Interviewer: What chemical problem does this site pose?

Designer: The target, a DUF4019 domain-containing protein from Gammaproteobacteria, presents greasy side chains interspersed with polar groups and exposed backbone. A binder has to cover the former while replacing any hydrogen bonds to water that it takes from the latter. All structures and binding changes here are computational predictions, not observations.

Interviewer: The target sequence is MYRLTIFLMLLSANTYANDAGVTSVYLEFESAYLSNDVEKFEPWLHNEYTLVQSLNVPDIGKDSRSVTKEQLLGAMKMMGKPSSMPQSSGDSVEILNQTDETFCAASTTLNRTTVSGLNYEEKEVRKVCFSRDDKKYLATTHEIDVFYKKL

The starting design, an 86-residue minibinder, is MSEEEKKKKRVRISFFSKDLPPFISPYYVLDIEGMSEEEIEKKATDLVKKVKKRMKEKGIKLMPFAKVSFNNEEIAKIVDKVLKED

Co-folded model of the target and the binder:
Amino acid sequence: MYRLTIFLMLLSANTYANDAGVTSVYLEFESAYLSNDVEKFEPWLHNEYTLVQSLNVPDIGKDSRSVTKEQLLGAMKMMGKPSSMPQSSGDSVEILNQTDETFCAASTTLNRTTVSGLNYEEKEVRKVCFSRDDKKYLATTHEIDVFYKKL
Amino acid sequence: MSEEEKKKKRVRISFFSKDLPPFISPYYVLDIEGMSEEEIEKKATDLVKKVKKRMKEKGIKLMPFAKVSFNNEEIAKIVDKVLKED
């Protein structure tokens, strides 16, 4: 009885703690990113926002590219919204380097996929850093690293 | 994959283009639950043709292959075939 009550209070404290608040910020950001909706996504972006994506392909190597805020928003406008709303992942979000004014969040997804007749294991490692501006968090750096392993 | 996942099937298809800023890859979902092979082929073909038309209207040339969720090799063949047409 007393032990169970303490356990429930500790769970509530962890859920209520700083990680719960900033985890929600990250998940909302990811949902906006996946939506390809400029009106939803642009308000999240710090003026210095950049996206860096790396592709790691067996026997070819690593290719990295930087995308500016303007380039990303332009691409979202050109591509339009996906055929169905993307679903944000709530599991495996790690909060990093948290201060009163900043934090980073990281998440990893493992998938299997087919490209040009070949099957791959795809590992996508995502990291987003935010800076607080008044009562809002704005994304400053966004990293997406994709690793392919031939099956 | 559970037996229920095998019966209820949503296929994710992502397209590529050199005309887009790097790493922007829109995806589409094809729901094939309960469909015959003929119905799947028609639906996949229609989807790819619709995407090709939309991208052509925007001046975007698609690569002749796509990324398709695992264990959908026949759909991947259909998608790549339609992408390679004209």
């Amino acid at each position: 009885m007393y032990r169970l009550t303490i356990f429930l209070m500790l769970l509530s404290a962890n859920t209520y703690a700083n990680d719960a608040g900033v985890t929600s910020v990250y998940l909302e950001f990811e949902s906006a990113y996946l939506s390809n909706d400029v009106e939803k996504f642009e308000p999240w972006l710090h003026n210095e926002y950049t996206l860096v994506q790396s592709l790691n392909v067996p026997d070819i190597g690593k290719d990295s590219r930087s995308v500016t805020k303007e380039q990303l928003l332009g691409a979202m406008k050109m591509m339009g919204k996906p055929s169905s709303m993307p679903q944000s992942s709530g599991d495996s979000v790690e909060i990093l380097n948290q201060t009163d004014e900043t934090f980073c969040a990281a998440s990893t997804t493992l998938n299997r996929t087919t490209v040009s007749g070949l099957n791959y294991e795809e590992k996508e490692v995502r990291k987003v850093c935010f800076s607080r501006d008044d009562k809002k968090y704005l994304a400053t750096t966004h990293e997406i690293d994709v690793f392919y392993k031939k099956l | 994959m559970s037996e229920e996942e095998k019966k209820k099937k949503r296929v994710r298809i992502s397209f590529f283009s050199k005309d887009l800023p790097p790493f922007i890859s829109p995806y589409y979902v094809l729901d094939i639950e309960g469909m015959s092979e003929e119905e799947i082929e028609k639906k996949a073909t229609d989807l790819v043709k619709k995407v090709k038309k939309r991208m052509k209207e925007k001046g975007i040339k698609l690569m002749p292959f796509a990324k398709v969720s695992f264990n959908n090799e026949e759909i991947a063949k259909i998608v790549d075939k339609v992408l390679k047409e004209d």

What does the substitution D80T do?

Designer: Binder D80, in the third helix, only grazes target S116 and G117. Predicted binding is much weaker, and the mutant has no reliable pose. So slight a contact doesn't explain the loss.

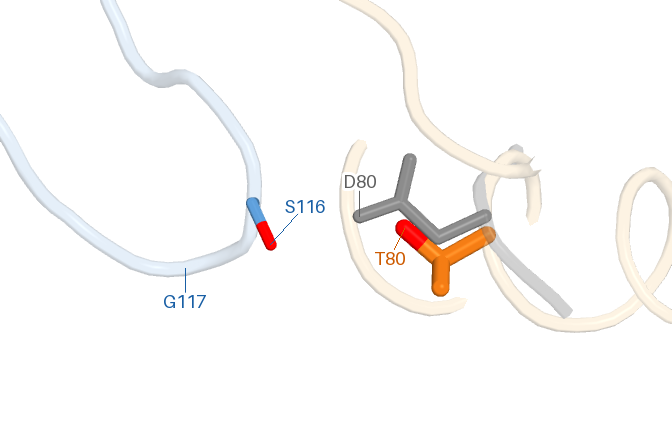
D80T overlaid on the earlier pose near target S116 and G117, with the old side chain gray, the new one orange and target residues blue. Dashes in these pictures mark polar contacts in a single prediction; only those that persist from model to model count as bonds in the text.

Interviewer: And K58I?

Designer: Binder K58, in the second helix, rests against target M78 and hydrogen-bonds to its backbone. The mutant is predicted to bind worse, with an uncertain pose. Isoleucine's side chain cannot donate that hydrogen bond, which may be the reason.

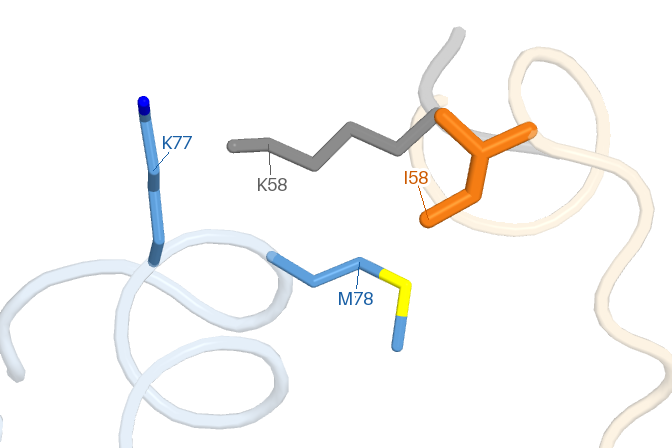
K58I beside target K77 and M78.

Interviewer: What about L20M with K67T?

Designer: In the binder, loop residue L20 touches target M79, while K67, in the third strand, lies against target T113 and V115 and forms a salt bridge with E122. The modelled interaction gets far weaker, with no dependable pose. Threonine cannot supply the salt bridge, though either substitution could be responsible.

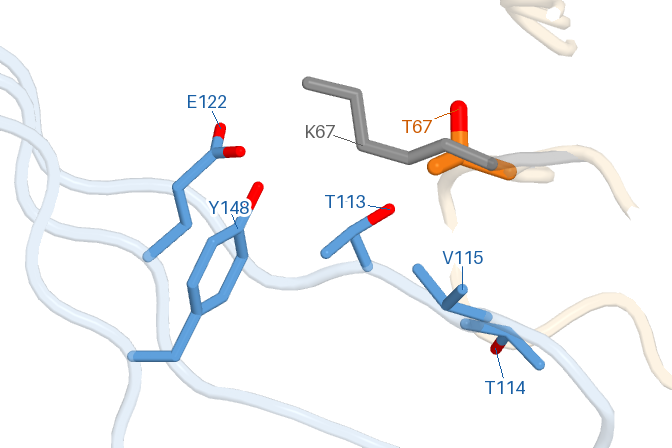
K67T overlaid on the earlier pose near target T113, T114, V115, E122 and Y148.

Interviewer: Suppose Y27F is paired with K67L.

Designer: Binder Y27, in the second strand, contacts target P86, and K67 has its salt bridge. The pair is predicted to diminish binding sharply, leaving the pose unresolved. Both mutants at 67 remove the positive charge, suggesting it matters, but neither isolates it.

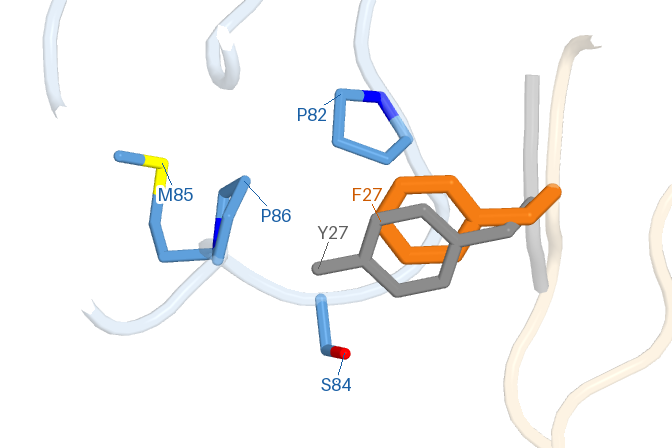
Y27F overlaid on the earlier pose near target P82, S84, M85 and P86.

Interviewer: How do M55F and L62G fare?

Designer: Binder M55, in the second helix, meets target M79; loop residue L62 has no consistent contact. Together they are predicted to destabilize the complex greatly, and no clear pose emerges. A rigid ring may fit poorly where methionine flexes, or glycine may loosen the loop.

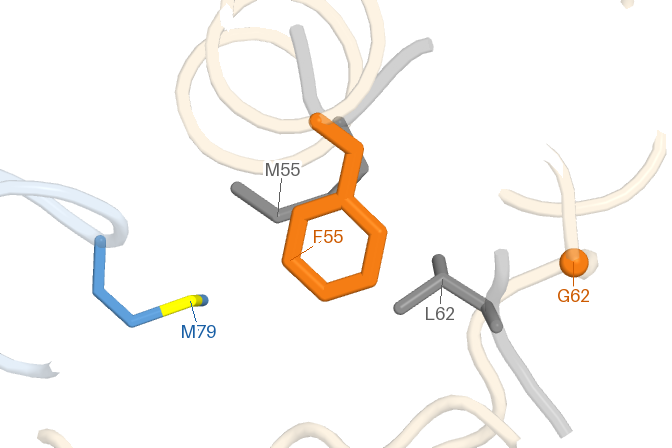
M55F and L62G, with target M79.

Interviewer: And K58V, F65T and V68Q together?

Designer: Binder K58 holds target M78, loop residue F65 covers target V115 and S116, and V68 pairs backbones with target T114. This mutant is predicted to bind far worse. Its pose is unreliable, but losing both the lysine's amine and an aromatic ring could be costly. The starting design remains the best design so far.

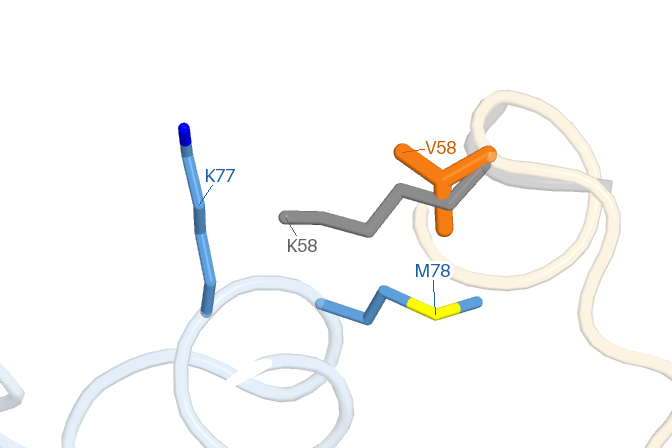
K58V overlaid on the earlier pose near target K77 and M78.

Interviewer: What happens with E73K?

Designer: Binder E73, in the third helix, hydrogen-bonds to target N119. Predicted binding is essentially unchanged. Lysine only skims target G117 and N119, and other contacts shuffle, so that hydrogen bond seems dispensable. The substitution isn't kept.

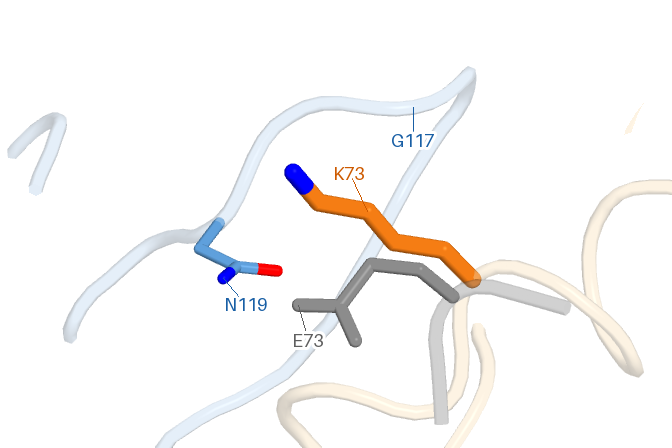
E73K beside target G117 and N119.

Interviewer: What about Y28E?

Designer: Binder Y28, in the second strand, just brushes target S83. The substitution is predicted to boost binding greatly. Glutamate nestles against target P82 and S83, hydrogen-bonding to both the backbone and side chain of S83. Binder Y27 and V29 also gain hydrogen bonds, to target L34 and S84 respectively. The carboxylate probably anchors the strand to this polar loop. This becomes the best design so far.

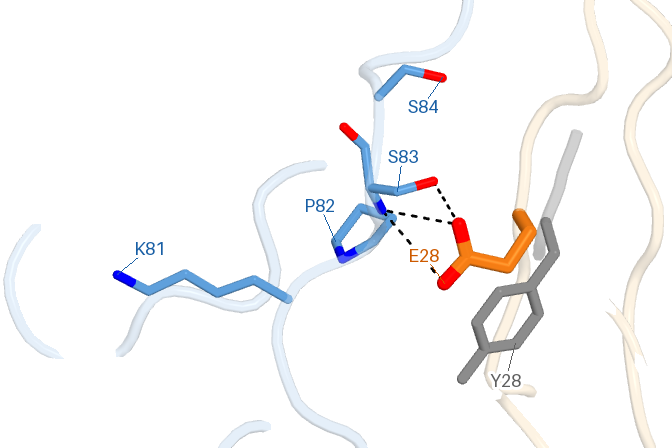
Y28E beside target K81, P82, S83 and S84.

Interviewer: On that background, what do E28L, V29Y and N71L do?

Designer: Binder E28 grips target S83, and V29 bonds to target S84 and touches P86. Binder loop residue N71 pairs backbones with target R112, contacts N119 and bonds to the T113 backbone. The modelled interaction gets much weaker. L28 and Y29 make only glancing contacts, while L71 keeps the pairing but loses the T113 bond. The missing hydrogen bonds are a plausible cause, though I can't apportion it.

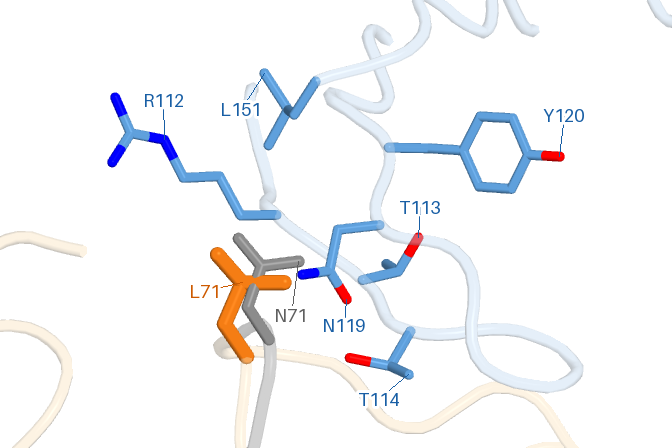
N71L among target R112, T113, T114, N119, Y120 and L151.

Interviewer: And S25G with F65Y?

Designer: Binder loop residue S25 hardly reaches target M79, and F65 covers target V115 and S116. Predicted binding is stronger. Both new residues make much the same contacts as before, so the gain has no obvious explanation, although glycine may let the loop relax. Both substitutions enter the best design so far.

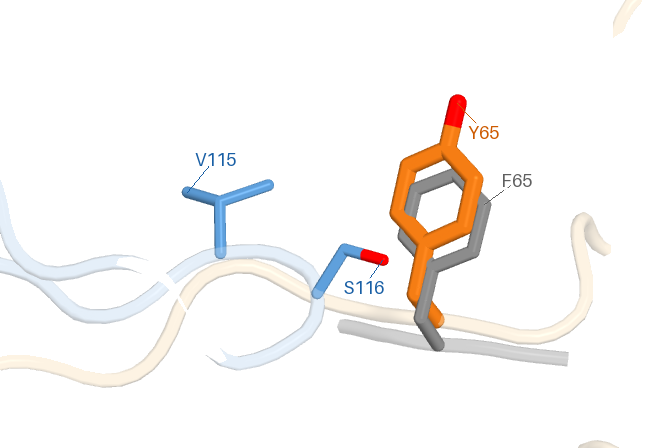
F65Y beside target V115 and S116.

Interviewer: What of K7S, I24V and A76G?

Designer: Binder K7, in the first helix, touches target Q87. I24, in a loop, meets target V67 and M79, and A76, in the third helix, sits on target T114. The trio is predicted to destabilize the complex. Valine keeps its partners, but serine scarcely reaches Q87 and glycine loses T114. Trimming these side chains probably sacrifices packing, and glycine may also loosen the helix.

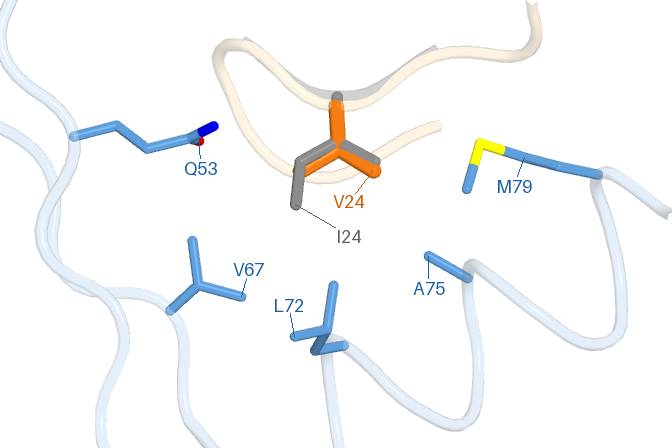
I24V among target Q53, V67, L72, A75 and M79.

Interviewer: How about R10K, I24P and Y65F?

Designer: Binder R10, in the first strand, bonds to the backbone of target M85. I24 meets target V67 and M79, and Y65 covers target V115 and S116. The mutant is predicted to bind better. K10 loses its bond and F65 keeps the same partners, while P24 now lies against target Y33 and L34, and binder F23 gains a backbone hydrogen bond to Y33. Proline may set the loop in a suitable shape, though its effect isn't isolated. All three carry into the best design so far.

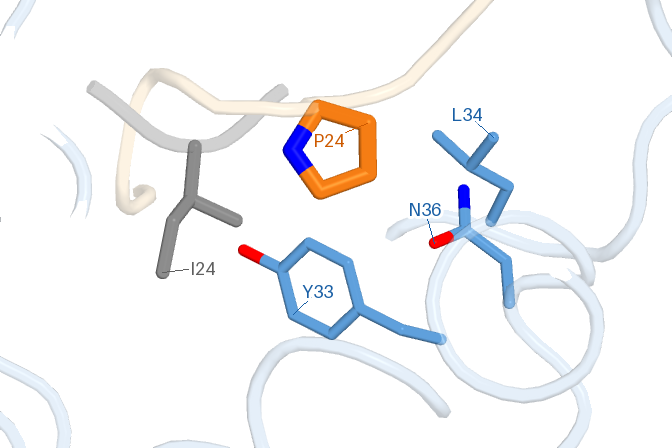
I24P beside target Y33, L34 and N36, with the old binder overlaid on the new pose.

Interviewer: What if Y27F is combined with N71A?

Designer: Binder Y27 now bonds to the backbone of target L34 and contacts L34, P82 and P86. N71 holds target R112, T113 and N119. Predicted binding is far weaker. Phenylalanine stays on the prolines but, lacking a hydroxyl, loses the L34 bond, and alanine has no lasting contact. Both losses probably contribute.

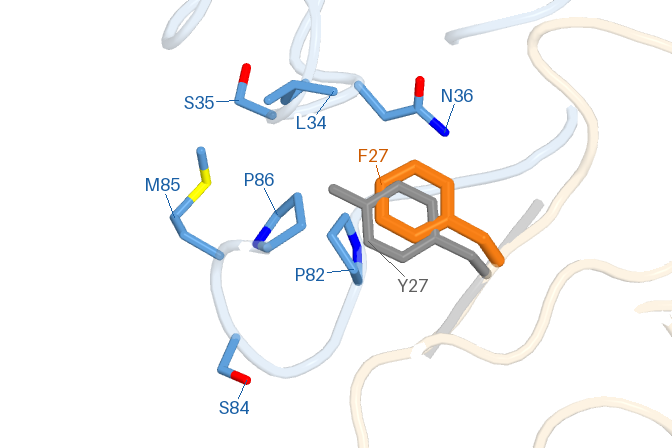
Y27F among target L34, S35, N36, P82, S84, M85 and P86.

Interviewer: And F23Y, G25V and E28Y?

Designer: Binder F23 lies against target Q53, L55, I144 and V146, with its backbone bonded to Y33 and Q53. G25's backbone bonds to target N36, and E28 grips target S83. These substitutions are predicted to diminish binding severely. The pose shifts: Y23 loses target Y33 and I144, V25 loses the N36 bond, and Y28 trades S83 for the M79 backbone. The added bulk may not fit this snug stretch.

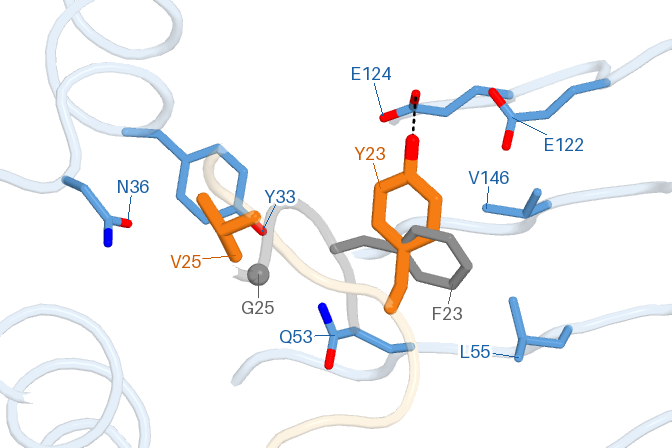
F23Y and G25V among target Y33, N36, Q53, L55, E122, E124 and V146.

Interviewer: What about E28L with I60N?

Designer: Binder E28 bonds to target S83, and loop residue I60 touches target M78. The modelled interaction gets considerably weaker. Asparagine still reaches M78, though a polar amide is a less natural partner for methionine, while leucine makes no stable contact. Losing the S83 bonds is a likely cause, consistent with the other replacements of E28.

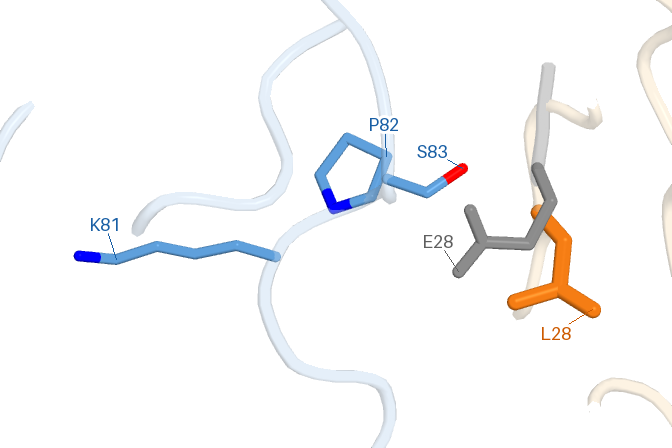
E28L beside target K81, P82 and S83.

Interviewer: What does N71G do alone?

Designer: Binder N71 pairs with target R112, bonds to the T113 backbone and touches N119. The mutant is predicted to bind worse. Glycine has no persistent contact, and although binder F70 picks up packing against R112 and N119, that apparently doesn't compensate. Asparagine seems to help secure this loop.

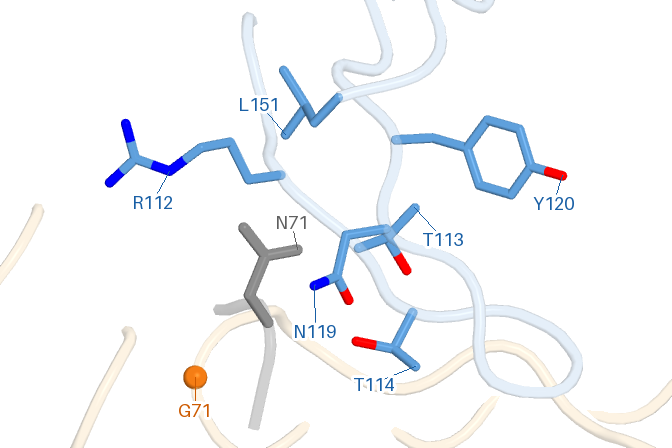
N71G among target R112, T113, T114, N119, Y120 and L151.

Interviewer: And K6H, F65L and N71H?

Designer: Binder K6, in the first helix, grazes target Q87, F65 covers target V115 and S116, and N71 holds target R112, T113 and N119. Predicted binding is much weaker. H6 loses touch and L65 only skims its partners, while H71 keeps asparagine's contacts and adds a bond to the target Y120 backbone. Losing the aromatic cover at 65 may be responsible, but histidine's extra bond doesn't prove it harmless.

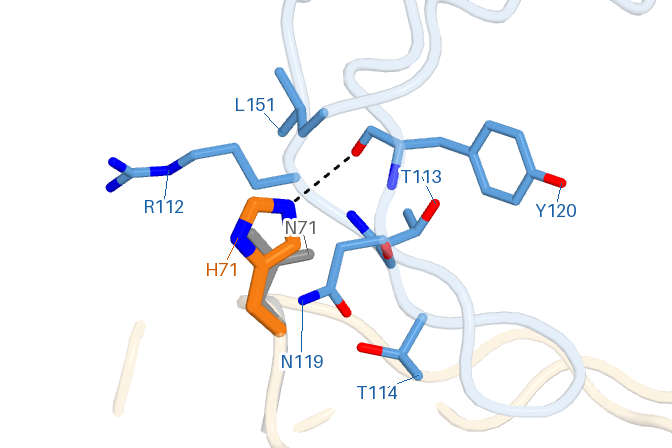
N71H among target R112, T113, T114, N119, Y120 and L151.

Interviewer: Which design comes out best overall?

Designer: The one carrying R10K, I24P, S25G and Y28E, with F65 restored. It is predicted to bind far better than the start, with a confidently modelled interface. Its sequence is MSEEEKKKKKVRISFFSKDLPPFPGPYEVLDIEGMSEEEIEKKATDLVKKVKKRMKEKGIKLMPFAKVSFNNEEIAKIVDKVLKED

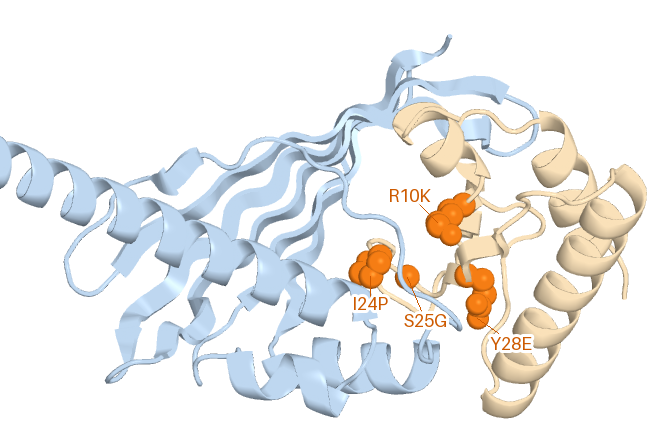
The final complex, with the target pale blue, the binder pale orange and side chains that differ from the start as orange spheres.

Interviewer: So what does this target want from a binder?

Designer: Most clearly, the predictions favor glutamate at binder position 28, hydrogen-bonding to target S83. Leading up to it, they favor F23 against target L55, I144 and V146, a compact P24 and G25 beside target Y33, L34 and N36, and Y27 bonding to the L34 backbone. Target M78 and M79 suit nonpolar partners such as binder L20, M55 and I60, with K58 reaching the target's backbone.

Along the target strand from R112 to V115, the predictions favor backbone pairing through binder V68, F70 and N71, an aromatic ring at 65, lysine at 67 for target E122, and asparagine at 71. Binder position 73 tolerates charge reversal.

They disfavor leucine or tyrosine at 28, added bulk at 23 and 25, stripping the hydrogen-bonding or charged groups from 27, 58, 67 and 71, and threonine at 80. Many of these preferences come from combined substitutions, so the firmest are those at 28, 58, 71 and 80, where a change stands alone.